# Redesigning a minibinder for Immunity protein 45 domain-containing protein

The target is the bacterial Immunity protein 45 domain-containing protein.

Target sequence: MTWVKIKDYRRATLNAGTVFRFPAQVPFESIVDWMLMEDSISDSGFSLFCVSGYHSGQVELRLPAEAKTETNRSIMTRWVCENWQQWIYTHAKVSDVWIREGYSAPEVLPDKNALEN

Starting binder: MTLEQRVQRARDLGESSADRVTDEQIAYAIDLYVRALDGDEAAAAEVIFYVDSMDPDDRQAMWHLVILGSAD

Folding the sequences together gives this model.
Amino acid sequence: MTWVKIKDYRRATLNAGTVFRFPAQVPFESIVDWMLMEDSISDSGFSLFCVSGYHSGQVELRLPAEAKTETNRSIMTRWVCENWQQWIYTHAKVSDVWIREGYSAPEVLPDKNALEN
Amino acid sequence: MTLEQRVQRARDLGESSADRVTDEQIAYAIDLYVRALDGDEAAAAEVIFYVDSMDPDDRQAMWHLVILGSAD
């Protein structure tokens, strides 16, 4: 999976597991990754949680009902693009937001005799 | 923007998140956050300590409100 700028992303919907990478300010490191996750508490059924750095594992915000598609359990790509700076994260321009559709595990387990991650 | 205007923006945009915390809490955190964005390292440390010490639901609500209210 490769990173693509969200403004160049061709699919109309974003699914659980999508990762947003963007430049950030306190409390995050200079680059932060947030993952789109299913969340029954949120009005849209989705939240963003941090998967990088100090905040890893923390829910950062819950997406509103206006963000979800009506026909699928997914988030509208256009809503995210149009509302990124106004609602999601004001300190990163939407033009600096990169996404990937998910995380893939490697085909082999780590080798305990190597220093690779 | 005044601090009062920033708190109001956060409440207007934050929806139900704003119901979890008081105006005093939001104002305190936003003021520190704006100072942190301007390079005040002590304000950065204090806002992180203050917000990240809250219960998880309040913490996520406060970070969202603080980020919304800190925009120019």

Every structure and outcome here comes from prediction, not from measurement.

## p.Ala71Leu

With p.Ala71Leu, computed binding goes down sharply. The binder's Ala71, in its terminal loop, rests against target Thr90, whereas the mutant cannot be placed reliably. Leucine may be too bulky here. The starting design remains the current lead.

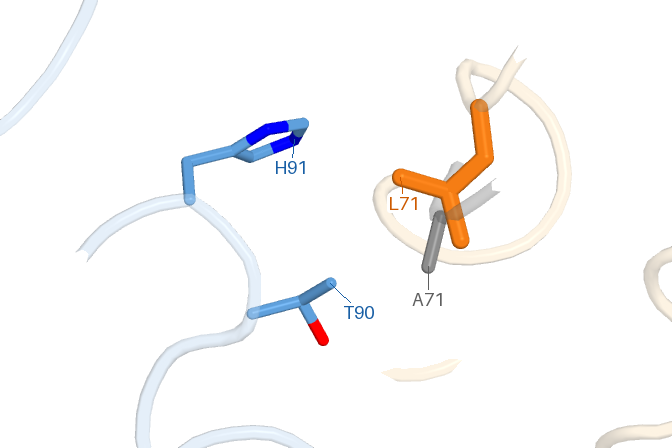
The p.Ala71Leu change, with the old side chain gray, the new one orange, and target Thr90 and His91 blue. The close-ups each come from a single predicted structure, whose polar contacts are dashed; only those that persist from model to model count as bonds in the text.

## p.Glu15Lys/p.Gln60Glu

This mutant is expected to be a stronger binder and becomes the current lead. At loop position 15, lysine turns a like-charge encounter with target Glu66 into a salt bridge. In helix 5, the binder's new Glu60 still touches target Val59 and Glu60, reaches Leu61, and engages Arg62 through a salt bridge and a backbone hydrogen bond. Either change could be responsible.

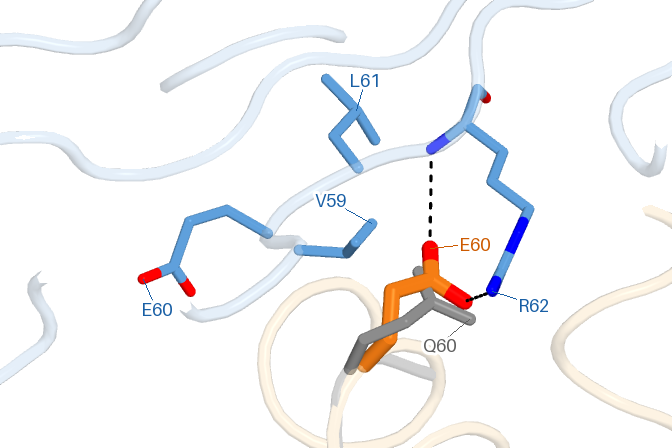
The p.Gln60Glu change beside target Val59, Glu60, Leu61 and Arg62.

## p.Lys15Ala/p.Arg59His

The pair is computed to be unfavorable and is dropped. Ala15 gives up the salt bridge to target Glu66, while His59, in helix 5, loses arginine's hydrogen bond and packing with target Gln58. The binder's Asp57 also parts from target Arg62, so several losses may contribute.

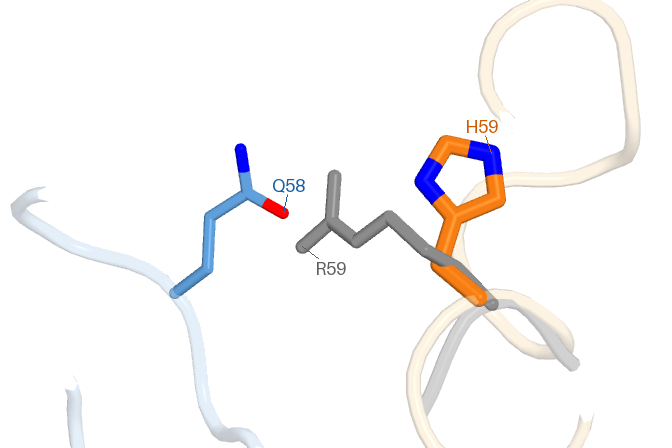
The p.Arg59His change with target Gln58.

## p.Arg59Ile

Computed binding goes down steeply with p.Arg59Ile. The short, nonpolar side chain cannot hydrogen-bond to target Gln58 and loses touch with it. The binder's Asp57 and Glu60 also lose bonds to target Arg62, suggesting that Arg59 helps position its neighbors.

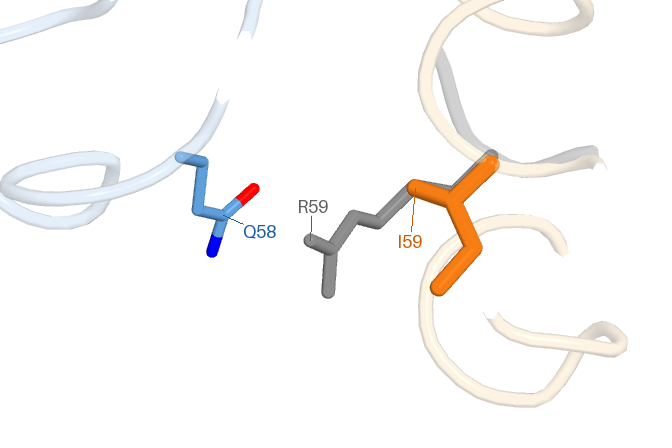
The p.Arg59Ile change with target Gln58.

## p.Val21His/p.Ile48Val

Computed binding goes up, making this mutant the current lead. In helix 4, Val48 keeps target Pro27 and trades Val26 for Tyr54. The binder's Asp52 gains a hydrogen bond to that tyrosine, and its Ile67 settles against target Thr90. Loop position 21 makes no lasting contact before or after. The smaller valine may improve the fit, though its effect is not isolated.

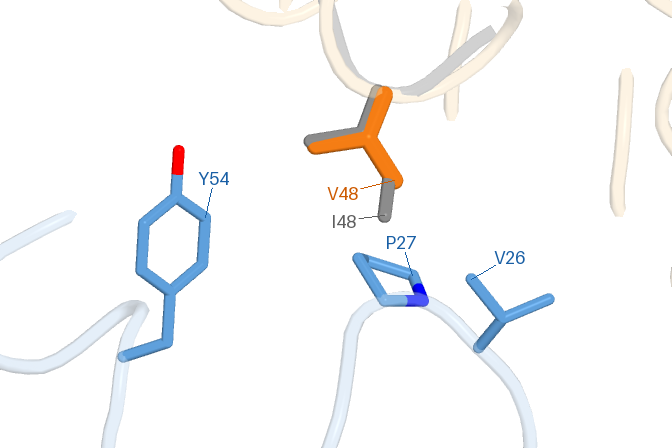
The p.Ile48Val change among target Val26, Pro27 and Tyr54.

## p.Leu37Lys/p.Asp52Ala

This combination is expected to be a much weaker binder, with no dependable binding geometry. In the current lead, Leu37 in helix 3 leans on target Gln25, and Asp52 in helix 4 hydrogen-bonds to target Tyr54 and His55. Alanine cannot supply those bonds, and lysine adds charge at a packing site.

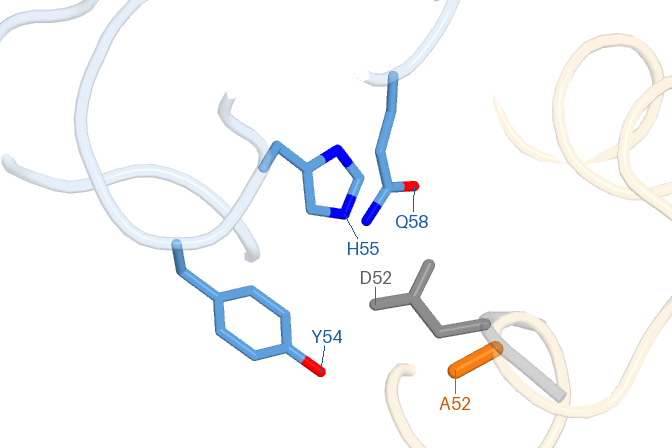
The p.Asp52Ala change, overlaid on the earlier pose, with target Tyr54, His55 and Gln58.

## p.Ala44Ile/p.Leu68Pro

Together these changes are computed to be highly unfavorable, and the binder's placement becomes uncertain. Its Ala44, in helix 4, only grazes target Val26, while its Leu68 lies against target Trp87. Proline may distort helix 5, and isoleucine may crowd its surroundings.

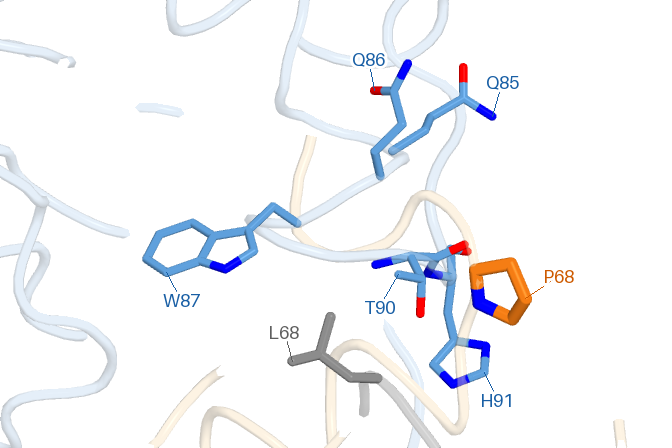
The p.Leu68Pro change, overlaid on the earlier pose, near target Gln86, Trp87 and Thr90.

## p.Asp52Ser

On its own, p.Asp52Ser sends computed binding far down. Aspartate's hydrogen bonds to target Tyr54 and His55 vanish, along with its packing against His55. Serine is polar too, but probably too short to reach.

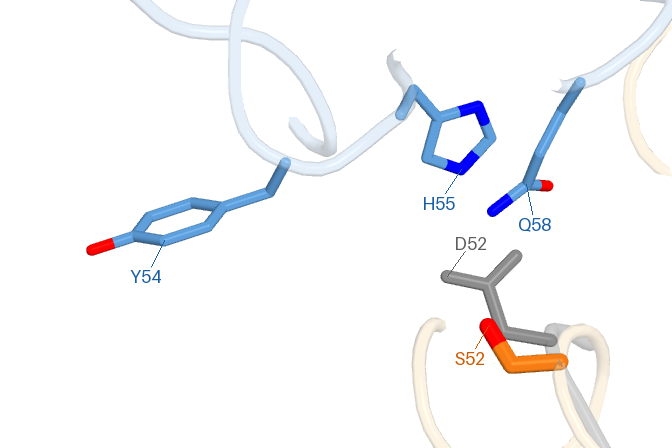
The p.Asp52Ser change with target Tyr54, His55 and Gln58.

## p.Leu13Tyr/p.Lys15Glu

A far weaker binder is expected from this pair, which yields no trustworthy arrangement on the target. In the current lead, Leu13 in helix 1 has a backbone hydrogen bond with target Trp87, and Lys15 now merely brushes that residue. Glutamate may restore repulsion from target Glu66, or tyrosine may fit poorly.

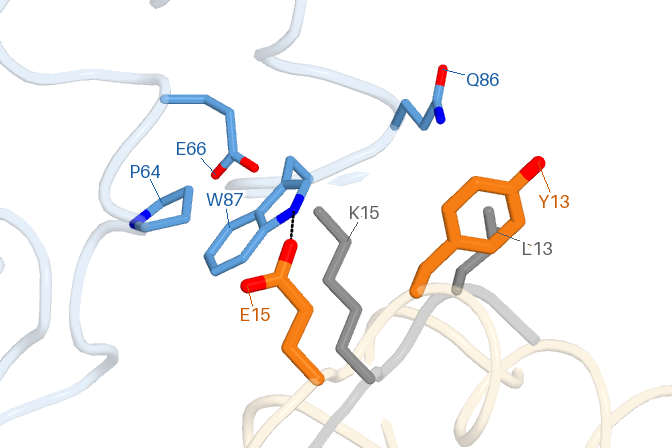
The p.Leu13Tyr/p.Lys15Glu changes with target Pro64, Glu66, Gln86 and Trp87.

## p.Leu13Phe/p.Asp52Asn

Computed binding goes down a long way. Phe13 keeps the backbone bond to target Trp87 and adds contact with Gln86, but neutral Asn52 retains only the hydrogen bond to target His55. The binder's Ile67 also loses its hold on target Thr90. The cost cannot be assigned to either change alone.

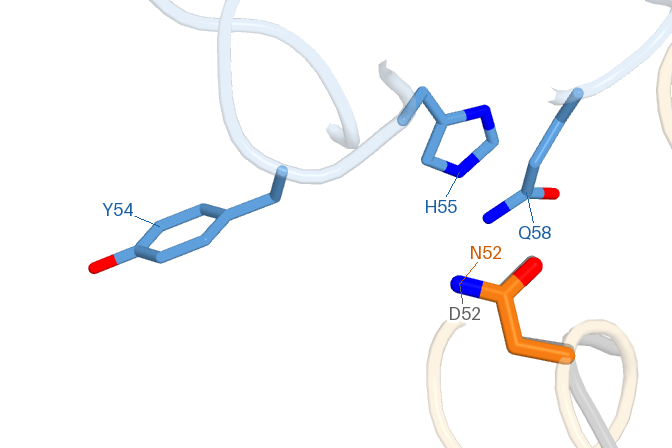
The p.Asp52Asn change with target Tyr54, His55 and Gln58.

## p.Leu37Phe

The p.Leu37Phe change is computed to be strongly unfavorable. The ring keeps target Gln25 and reaches His91, but the binder's Tyr33 shifts toward target Pro27 and His91, abandoning its hydrogen bond and packing with Val26. Binder Asp52 also loses target Tyr54. The added bulk seems to displace more valuable contacts than it creates.

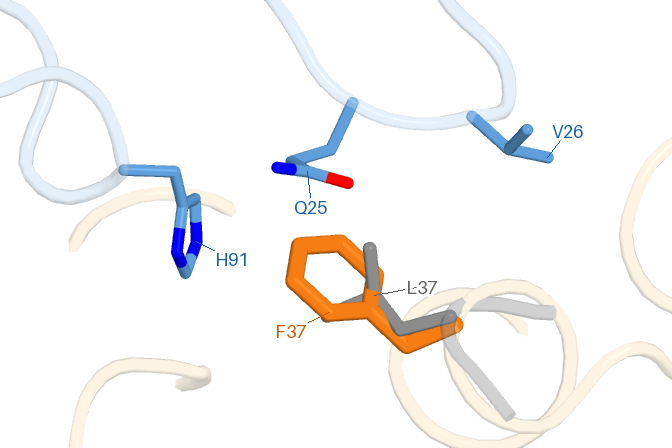
The p.Leu37Phe change beside target Gln25, Val26 and His91.

## p.Leu13Ala

With p.Leu13Ala, the design is expected to be a much weaker binder. The backbone bond to target Trp87 survives, and only binder Ile67's packing against target Thr90 disappears. The contacts hardly explain so large an effect, though leucine may support the binder's own fold.

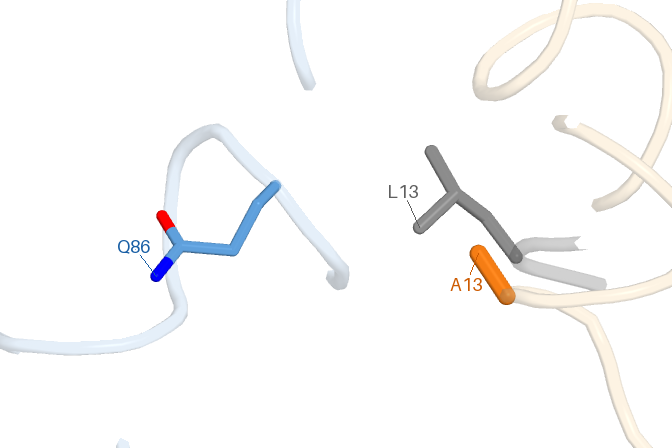
The p.Leu13Ala change with target Gln86.

## p.Arg59Gln/p.Ser70Gln

Computed binding goes down heavily for this mutant, and no reliable complex emerges. Both changes alter hydrogen-bonding residues in helix 5: Arg59 partners target Gln58, and Ser70 partners target His91. Glutamine may have an unsuitable reach at either site.

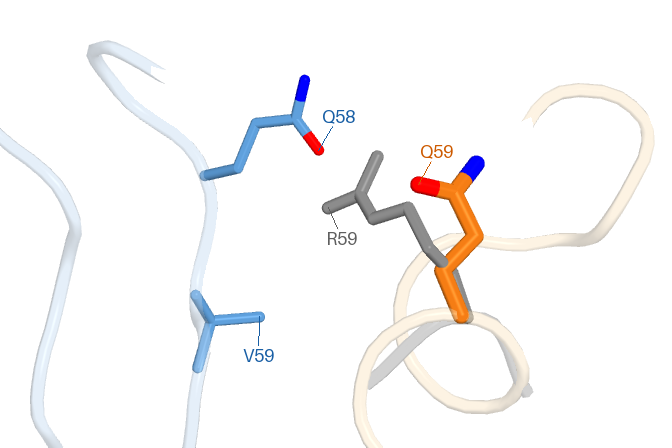
The p.Arg59Gln change, overlaid on the earlier pose, with target Gln58 and Val59.

## p.Asp52Trp

Tryptophan at position 52 is computed to be very unfavorable, leaving the binding mode unresolved. A large ring replaces the compact carboxylate that bonds to target Tyr54 and His55, probably spoiling both fit and chemistry.

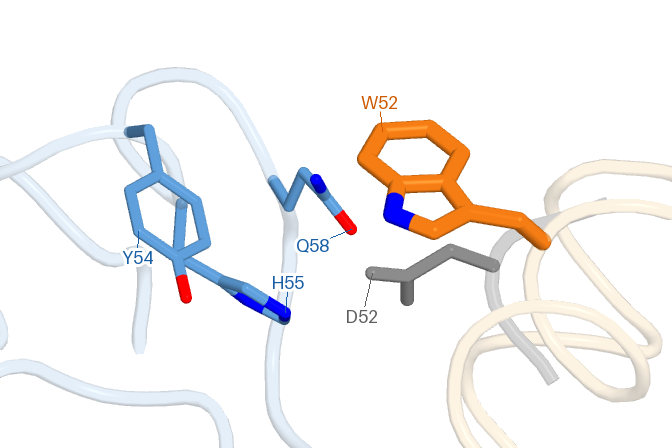
The p.Asp52Trp change with target Tyr54, His55 and Gln58.

## p.Arg59Gln

Alone, p.Arg59Gln is expected to give a far weaker binder. Glutamine only skims target Gln58, and the binder's Asp52 loses target His55. As with histidine and isoleucine, the replacement seems to lack arginine's length or positive charge.

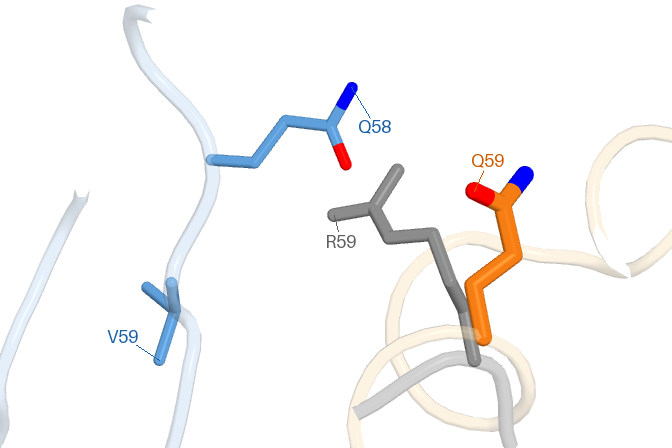
The p.Arg59Gln change with target Gln58 and Val59.

## p.Val48Asn/p.His64Leu

These changes drive computed binding far down, and the binder finds no convincing position. Asparagine puts a polar group where Val48 meets target Pro27 and Tyr54. In helix 5, His64 nestles against target Leu61 and Trp87 and hydrogen-bonds to the Trp87 backbone, a bond leucine's side chain cannot make.

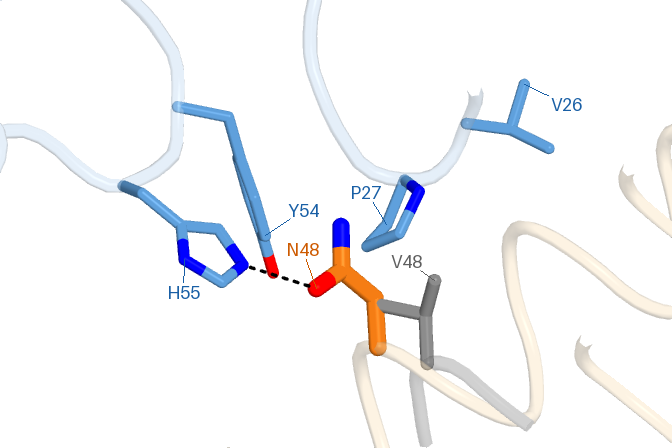
The p.Val48Asn change among target Val26, Pro27, Tyr54 and His55.

## p.Tyr33Phe/p.Asp52Glu

This pair is computed to be deeply unfavorable, with no well-defined complex. In helix 3, Phe33 lacks the hydroxyl that likely bonds to the backbone of target Val26. Glu52 keeps its charge but may overshoot target Tyr54 and His55. Either could account for the result.

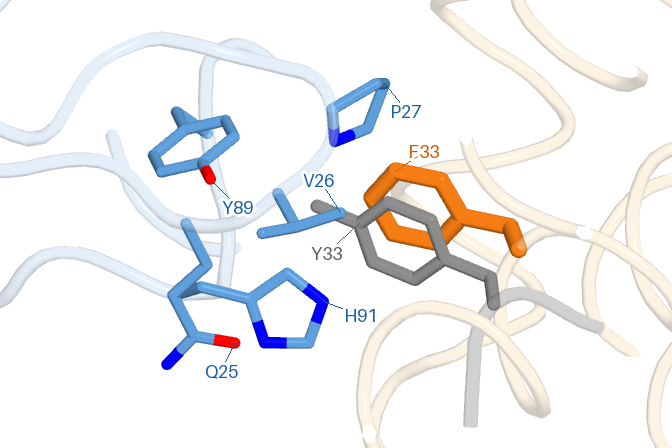
The p.Tyr33Phe change near target Val26, Pro27 and His91.

## p.Glu60Met

Computed binding goes up with p.Glu60Met, and the mutant becomes the current lead. Methionine gives up the salt bridge and backbone hydrogen bond to target Arg62, packing instead along target Val59, Glu60, Leu61 and Arg62. A flexible, nonpolar chain may cover this stretch well while avoiding a negative charge beside the target's Glu60.

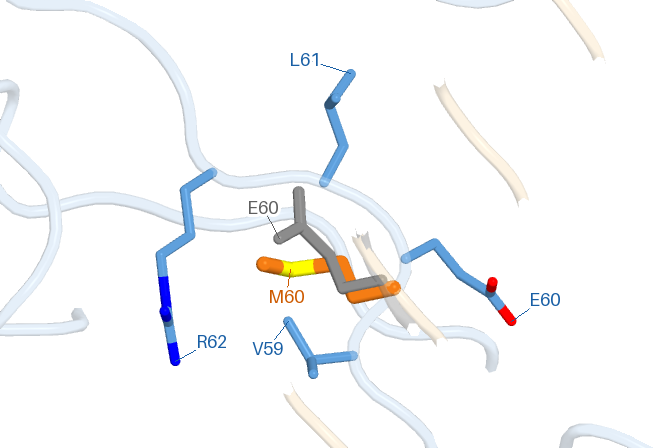
The p.Glu60Met change beside target Val59, Glu60, Leu61 and Arg62.

## The design with p.Glu15Lys/p.Val21His/p.Ile48Val/p.Gln60Met

The best design overall carries these four changes and is expected to be a much stronger binder than the starting one, with a confidently predicted interface.

Final binder: MTLEQRVQRARDLGKSSADRHTDEQIAYAIDLYVRALDGDEAAAAEVVFYVDSMDPDDRMAMWHLVILGSAD

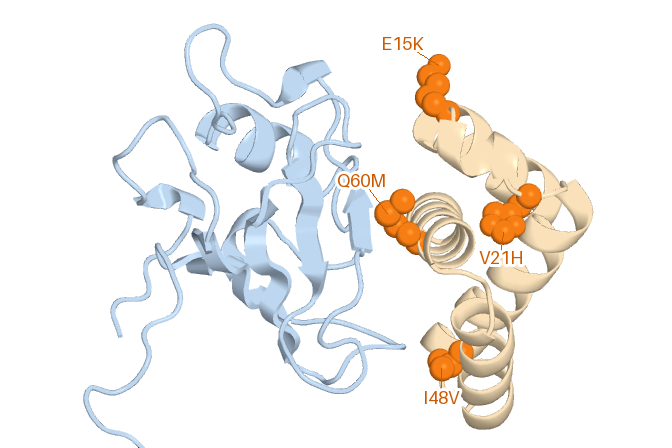
The final complex, with the target pale blue, the binder pale orange, and side chains that differ from the start as orange spheres.

## What this target wants from a binder

The predictions most clearly favor aspartate at binder position 52, facing target Tyr54 and His55, and arginine at 59, reaching target Gln58. Every mutant that replaces either lowers computed binding.

Around these polar anchors, they favor moderately sized nonpolar side chains: methionine at 60 along the target's Val59 to Arg62 stretch, and leucine at 13 and 37. Valine at 48 and lysine at 15 belong to favorable pairs, but neither is tested alone, and the Lys15 salt bridge does not persist.

Helix 5 carries much of the remaining interface. Its Trp63 meets target Pro27 and His55, its His64 and Leu68 meet target Trp87, and its Ile67 and Ser70 cover target Tyr89 to His91. These residues, like binder Tyr33 and Asp57, are never changed singly, so the case for keeping them rests mainly on modelled contacts.

The predictions argue against extra bulk at 37, 52 or 71, against trimming 13 or 52, and against shorter substitutes for Arg59. Proline in helix 5 and a negative charge at 15 also look risky, although that evidence comes from paired changes.